# Design review: a minibinder for a bacterial ribosomal-protein-alanine N-acetyltransferase

The starting design is a 63-residue minibinder that lays its second strand alongside a strand of the target, a bacterial ribosomal-protein-alanine N-acetyltransferase. All structures and outcomes here are computed, with a model's rating of the interface standing in for any measurement of binding.

Target sequence: MLTEEFSKFWEIYDSSFPEDEKRDIQTQRKLLSNNKYKIILYYNKNGEMVGFVALWMLGDIVFLEHLAIKKEFRGRGYGTKILKDIKKKYPGRVVLEVEPPKDETAIRRIKFYKKAGFHFNEHHYVQPPLGRRKKPVPLKIMSYPKPVPKEKFDHLVRYINKNIHHE

Starting design: DGIEKLYHIAKDAFKNGLKIFFIDDEDDDDLKLFVVDYSNEPPSEEDIKEYKKILEKIKKKEQ

Binder Phe34, Val36 and Tyr38 make backbone hydrogen bonds with target Tyr43, Leu41 and Ile39, respectively. On one side of this pairing, the binder's first helix rests against the target around Tyr43 and Gly47. On the other, binder Phe21, Ile23, Leu31 and Leu33 meet the target helix carrying Tyr78, Lys81, Asp85 and Lys89. Binder Asp25, Asp30 and Asp37 form salt bridges with target Lys81, Lys45 and Lys38.

## F34L/Y38Q

With F34L/Y38Q, computed binding goes up sharply. In the binder's second strand, Leu34 keeps both the backbone hydrogen bond and the packing that phenylalanine had with target Tyr43. In the following loop, Gln38 retains the tyrosine's contacts with target Met1, Ile39 and Leu41 and adds packing on Ile39. Slimmer side chains may let the strands settle together, though neither change is isolated. This mutant becomes the best design so far.

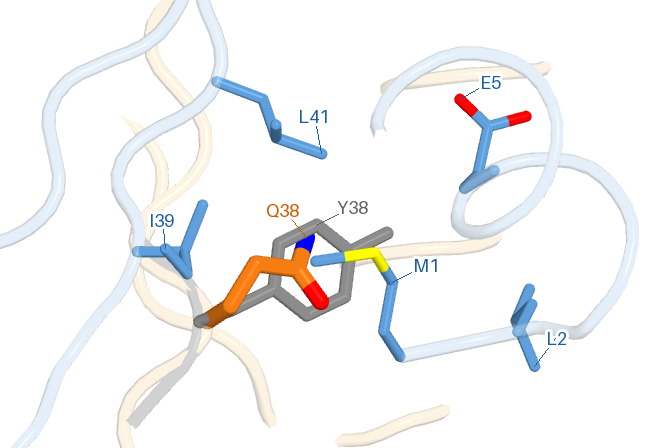
Y38Q near target Met1, Ile39 and Leu41, with the old side chain in gray, the new one in orange and target residues in blue. These views use one predicted model apiece and draw its polar contacts as dashes; a bond that most other predictions lack is treated as absent in the text.

## N16V/L34I

N16V/L34I comes out far behind in the prediction. Val16, in the binder's first helix, packs on target Leu2, which the asparagine only grazed. Ile34, however, loses the backbone hydrogen bond and packing with target Tyr43 and touches Tyr42 instead. The disturbed strand pairing is the likelier cause, and both changes are dropped.

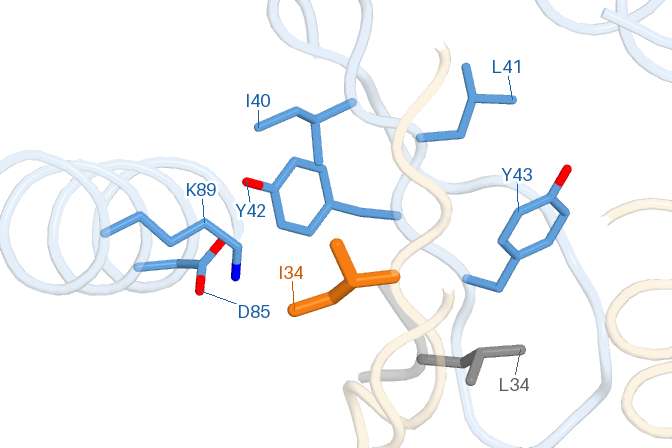
L34I with target Leu41, Tyr42 and Tyr43.

## L34V

L34V alone makes the modelled interaction much weaker. Valine keeps the backbone hydrogen bond to target Tyr43 but no longer packs on it. Valine and isoleucine both branch at the beta carbon, which suggests that this shape fits poorly here, even though it generally suits strands. Leu34 stays.

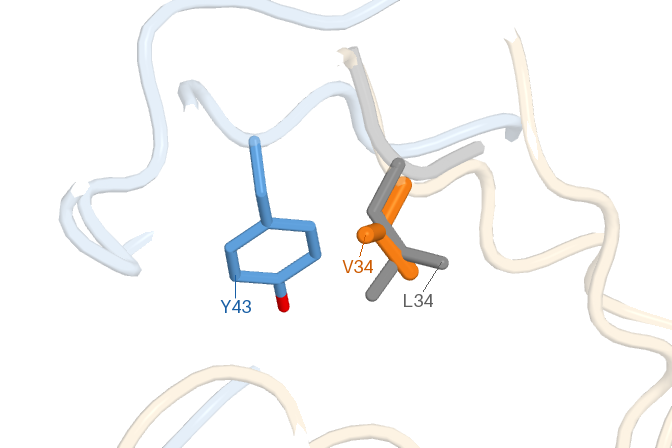
L34V beside target Tyr43.

## L31D

L31D is predicted to be harmless but no help. In the binder loop before the second strand, leucine packs on target Tyr78 and Lys81, whereas aspartate makes a salt bridge and a backbone hydrogen bond with Lys81. Polar attraction seems to offset the lost packing. The change is not adopted.

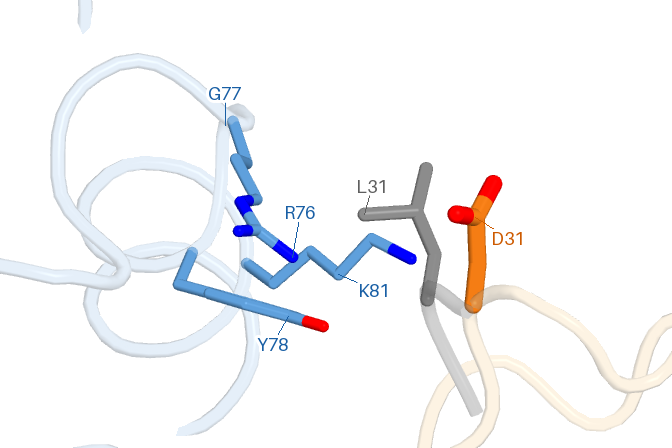
L31D near target Gly77, Tyr78 and Lys81.

## L33G/N40D

L33G/N40D is far inferior by the score, and the model cannot place this mutant reliably. Binder Leu33 had packed on target Tyr42, Asn44, Tyr78 and Lys81, while loop residue Asn40 had hydrogen-bonded to the backbone of target Leu32. Glycine removes a central side chain and tends to loosen a strand, a plausible cause, though Asp40 may contribute. Neither is kept.

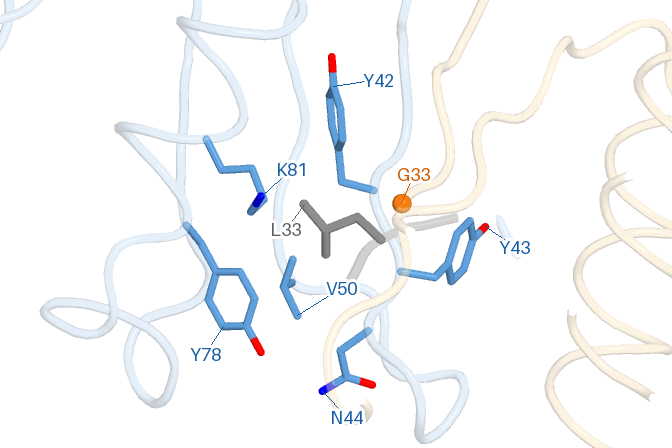
L33G laid onto the earlier design's pose, with target Tyr42, Asn44, Tyr78 and Lys81.

## L33M

The modelled interaction gets stronger with L33M. Methionine holds on to target Tyr42 and Tyr78, trading leucine's contacts with Asn44 and Lys81 for one with Tyr43. Its flexible, sulfur-containing chain probably fits better among the aromatic rings. Binder Leu34 stops packing on Tyr43, so that contact alone is unlikely to explain leucine's advantage over valine. This mutant is now the best design so far.

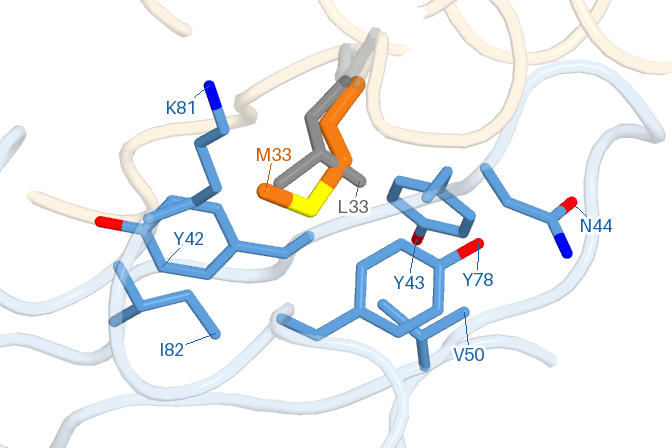
L33M among target Tyr42, Tyr43 and Tyr78.

## D12L/K32Y/N40K

Computed binding holds about level with D12L/K32Y/N40K. Leu12, in the binder's first helix, reaches target Leu2, where aspartate had no steady contact. Tyr32 packs on target Lys45, which the lysine only brushed, and Lys40 gives up asparagine's faint contacts around target Ser33. The added packing brings no net gain, and the mutant is set aside.

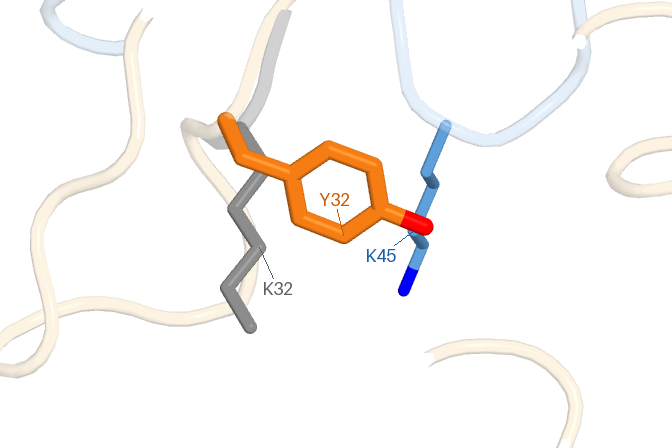
K32Y beside target Lys45.

## N16Q/V35L/S39H

N16Q/V35L/S39H is predicted to be very harmful, leaving the binding mode uncertain. Before the changes, binder Val35 packed on target Tyr42, Ser39 packed on Lys38, and Asn16 hardly reached Leu2. All the replacements are larger, so crowding along the paired strand or its following loop is possible, but no single change can be blamed. All are discarded.

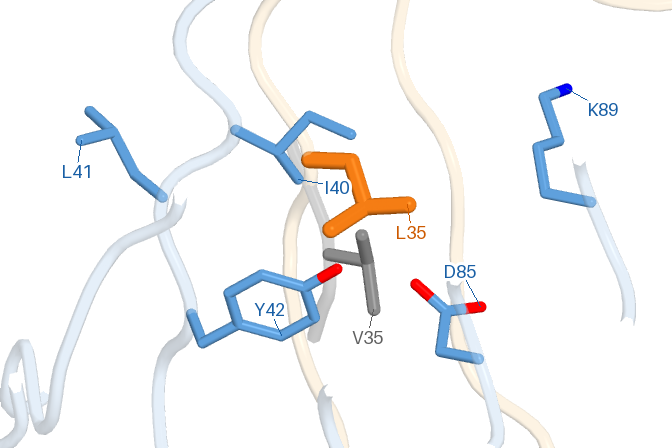
V35L with target Ile40, Leu41 and Tyr42.

## F21V/D29Y/L34F

Computed binding goes down steeply with F21V/D29Y/L34F, and no dependable complex emerges. The mutant removes the ring in the binder's first strand that packed on target Lys89, enlarges a loop residue that only skimmed Lys45, and restores phenylalanine opposite Tyr43. The starting design docks with Phe34, so that change alone seems an incomplete explanation. None carries forward.

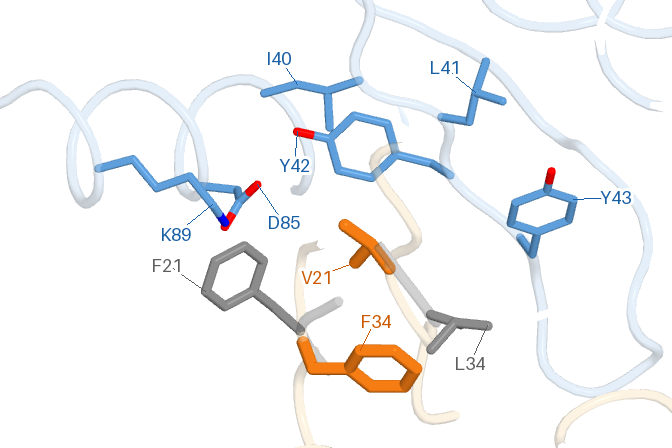
F21V and L34F laid onto the earlier design's pose, with target Tyr43, Asp85 and Lys89.

## F21K

F21K comes out behind in the prediction. Lysine forms a salt bridge with target Asp85 in place of phenylalanine's packing on Lys89, and binder Asp37 gains a salt bridge with Lys89. Exposed charge pairs compete with water, and these apparently do not repay the loss of a hydrophobic ring against lysine's long hydrocarbon stem. Phe21 is retained.

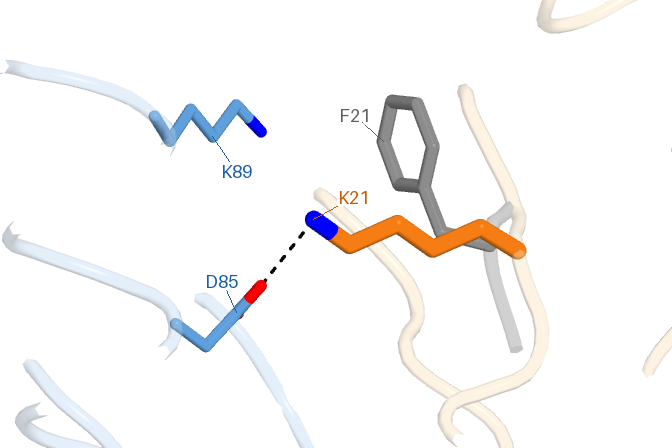
F21K near target Asp85 and Lys89.

## F21Y/K32Y/Q38Y

By the score, F21Y/K32Y/Q38Y is inferior. Tyr21 still packs on target Lys89 and adds packing and a hydrogen bond with Asp85, while Tyr32 rests on Lys45. Tyr38 keeps the backbone hydrogen bond to target Ile39 but loses glutamine's packing there. That fits a preference for Gln38, though the cost could lie with another of the changes. The mutant is dropped.

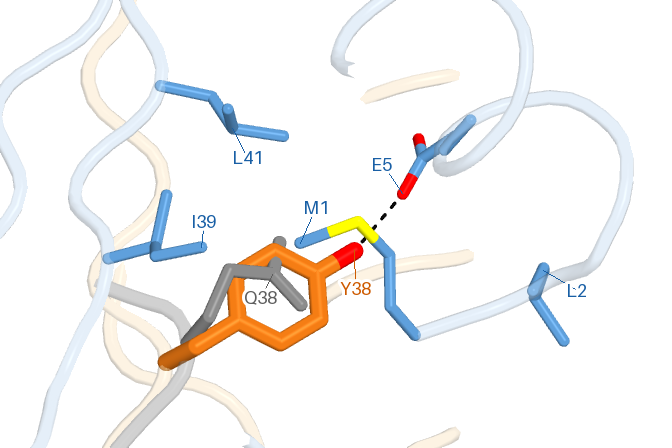
Q38Y near target Met1, Ile39 and Leu41.

## L31V/V36T

The modelled interaction becomes much weaker with L31V/V36T. Binder Val31 leaves target Gly77, Tyr78 and Lys81, where leucine sat, and touches Lys45. Thr36 keeps the backbone hydrogen bond to target Leu41 but loses valine's packing on Tyr43. A hydroxyl may suit this hydrophobic spot poorly, and valine, unlike the earlier Asp31, offers Lys81 nothing in compensation. Neither change is isolated or kept.

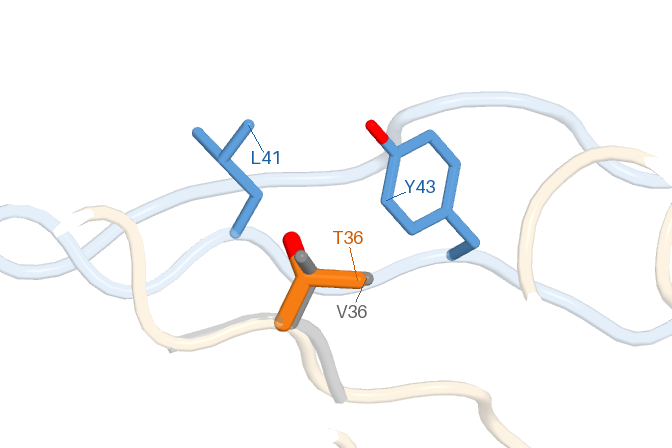
V36T with target Leu41 and Tyr43.

## K32Y/S39G/N40K

K32Y/S39G/N40K comes out ahead in the prediction. Binder Tyr32 again packs on target Lys45. Gly39 loses most of serine's contact with target Lys38, while Lys40 now packs on Ser33, which asparagine only grazed. K32Y and N40K brought no gain alongside D12L, so glycine may free the loop to position Lys40, but S39G is never tested alone. The mutant takes over as the best design so far.

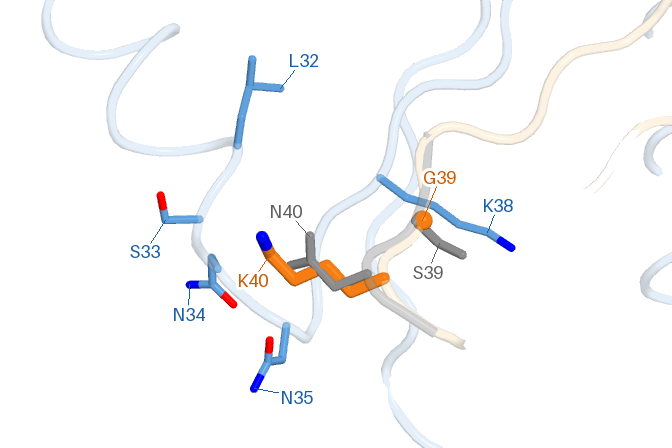
N40K and S39G near target Ser33, Asn34 and Lys38.

## I3P/I20V/D25N

I3P/I20V/D25N leaves computed binding essentially unchanged. Binder position 3, early in the first helix, only brushes target Lys45 either way, and position 20 makes no steady contact before or after. In the loop, Asn25 still packs on target Lys81 but loses aspartate's salt bridge, which appears dispensable in this combination. The changes are not adopted.

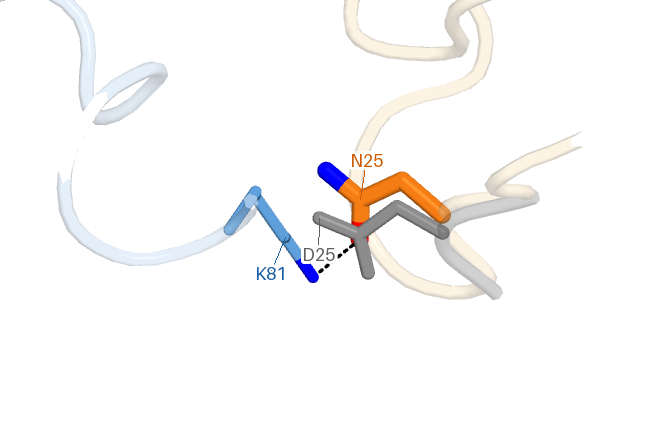
D25N beside target Lys81.

## F21K/D25N

Computed binding goes down with F21K/D25N. Binder Lys21 again swaps packing on target Lys89 for a salt bridge with Asp85, and Asn25 touches Lys81 without the charge pair. Since F21K is predicted to be harmful alone and D25N was tolerated in the previous mutant, the lost ring is the likely cause. Both are dropped.

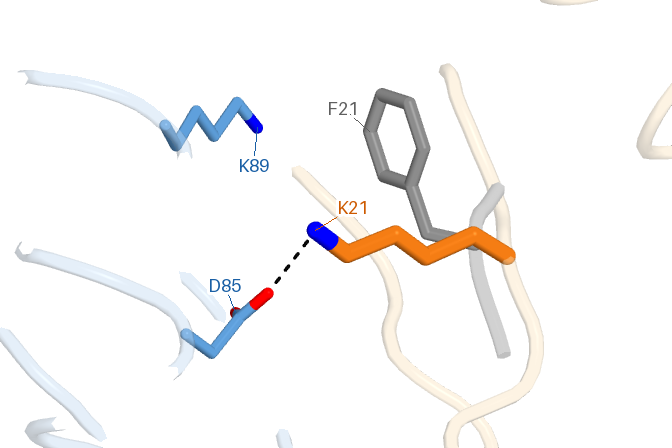
F21K with target Asp85 and Lys89.

## K15E/F21K/L31D

K15E/F21K/L31D is inferior by the score. Binder position 15, in the first helix, has no steady target contact with either charge. Lys21 pairs with target Asp85 and Asp31 with Lys81, both at the expense of hydrophobic packing, and binder Asp25 loses its own salt bridge to Lys81. F21K could account for the decline by itself. Nothing is carried forward.

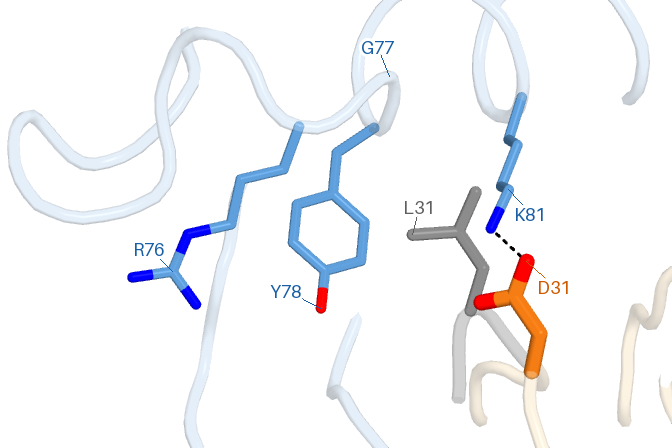
L31D with target Tyr78 and Lys81.

## G2P/L34R/V35F

G2P/L34R/V35F falls far behind in the prediction, with no trustworthy placement on the target. Binder Gly2 had only skirted the target loop from Lys45 to Gly47, but Leu34 had made the backbone hydrogen bond to Tyr43 and Val35 had packed on Tyr42. A long charged side chain and a bulky ring probably disrupt the strand pairing, though their separate effects and proline's are unknown. All are discarded.

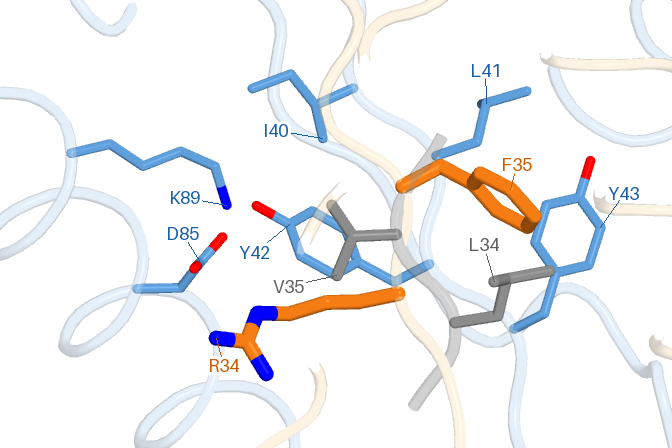
L34R and V35F laid onto the earlier design's pose, with target Ile40, Tyr42 and Tyr43.

## F21K/K53R

The modelled interaction gets weaker with F21K/K53R. Position 53, in the binder's second helix, makes no steady target contact as lysine or arginine. Lys21 once more pairs with target Asp85 and gives up the packing on Lys89, so the result most likely reflects F21K. The mutant is not kept.

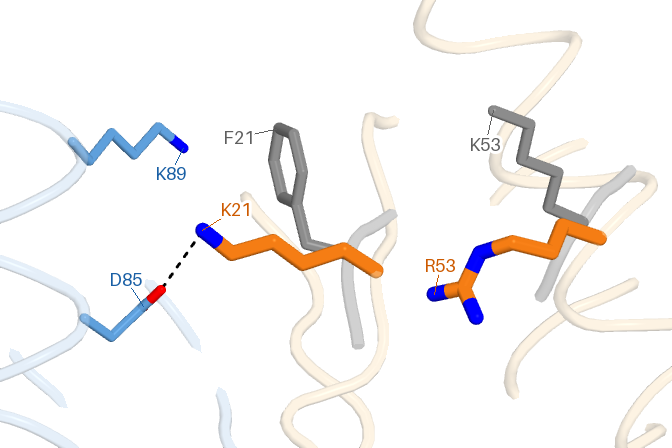
F21K and K53R, with target Asp85 and Lys89.

## The final design and what the target wants

The best design overall carries K32Y/L33M/F34L/Y38Q/S39G/N40K. Its computed binding is far above that of the start, and the model is confident in its interface.

Final design: DGIEKLYHIAKDAFKNGLKIFFIDDEDDDDLYMLVVDQGKEPPSEEDIKEYKKILEKIKKKEQ

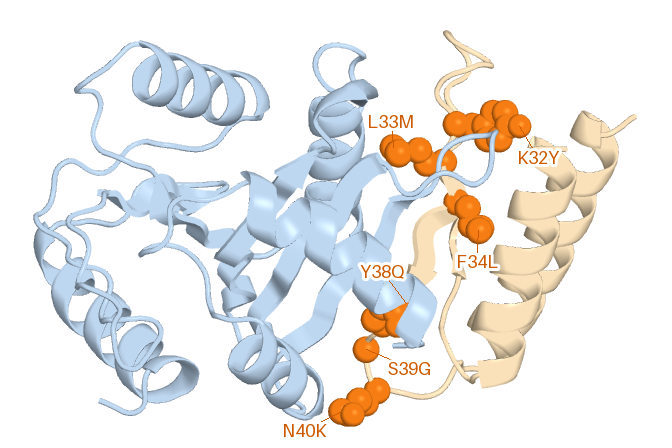
The whole final complex, with the target in pale blue, the binder in pale orange and side chains that differ from the start as orange spheres.

The predictions favor a binder built around strand pairing, with backbone hydrogen bonds from binder positions 34, 36 and 38 to target Tyr43, Leu41 and Ile39. Position 33 does best with a flexible hydrophobic side chain, methionine, among target Tyr42, Tyr43 and Tyr78. Position 34 favors leucine, and valines at 35 and 36 supply compact hydrophobic packing on Tyr42 and Tyr43. Beside the strand, phenylalanine at 21 is the preferred partner for target Lys89.

The loops accept more polar chemistry. Binder position 31 takes leucine or aspartate against target Lys81, and the salt bridge from Asp25 appears optional. Gln38 is favored in combination with Leu34, and Tyr32, Gly39 and Lys40 are favored as a set.

The clearest changes to avoid, according to the predictions, are a beta-branched residue at binder position 34 and lysine at 21. Glycine at 33, larger residues at 35 and threonine at 36 are also suspect, though each appears only alongside other changes. Extra salt bridges are not predicted to pay when they displace hydrophobic packing.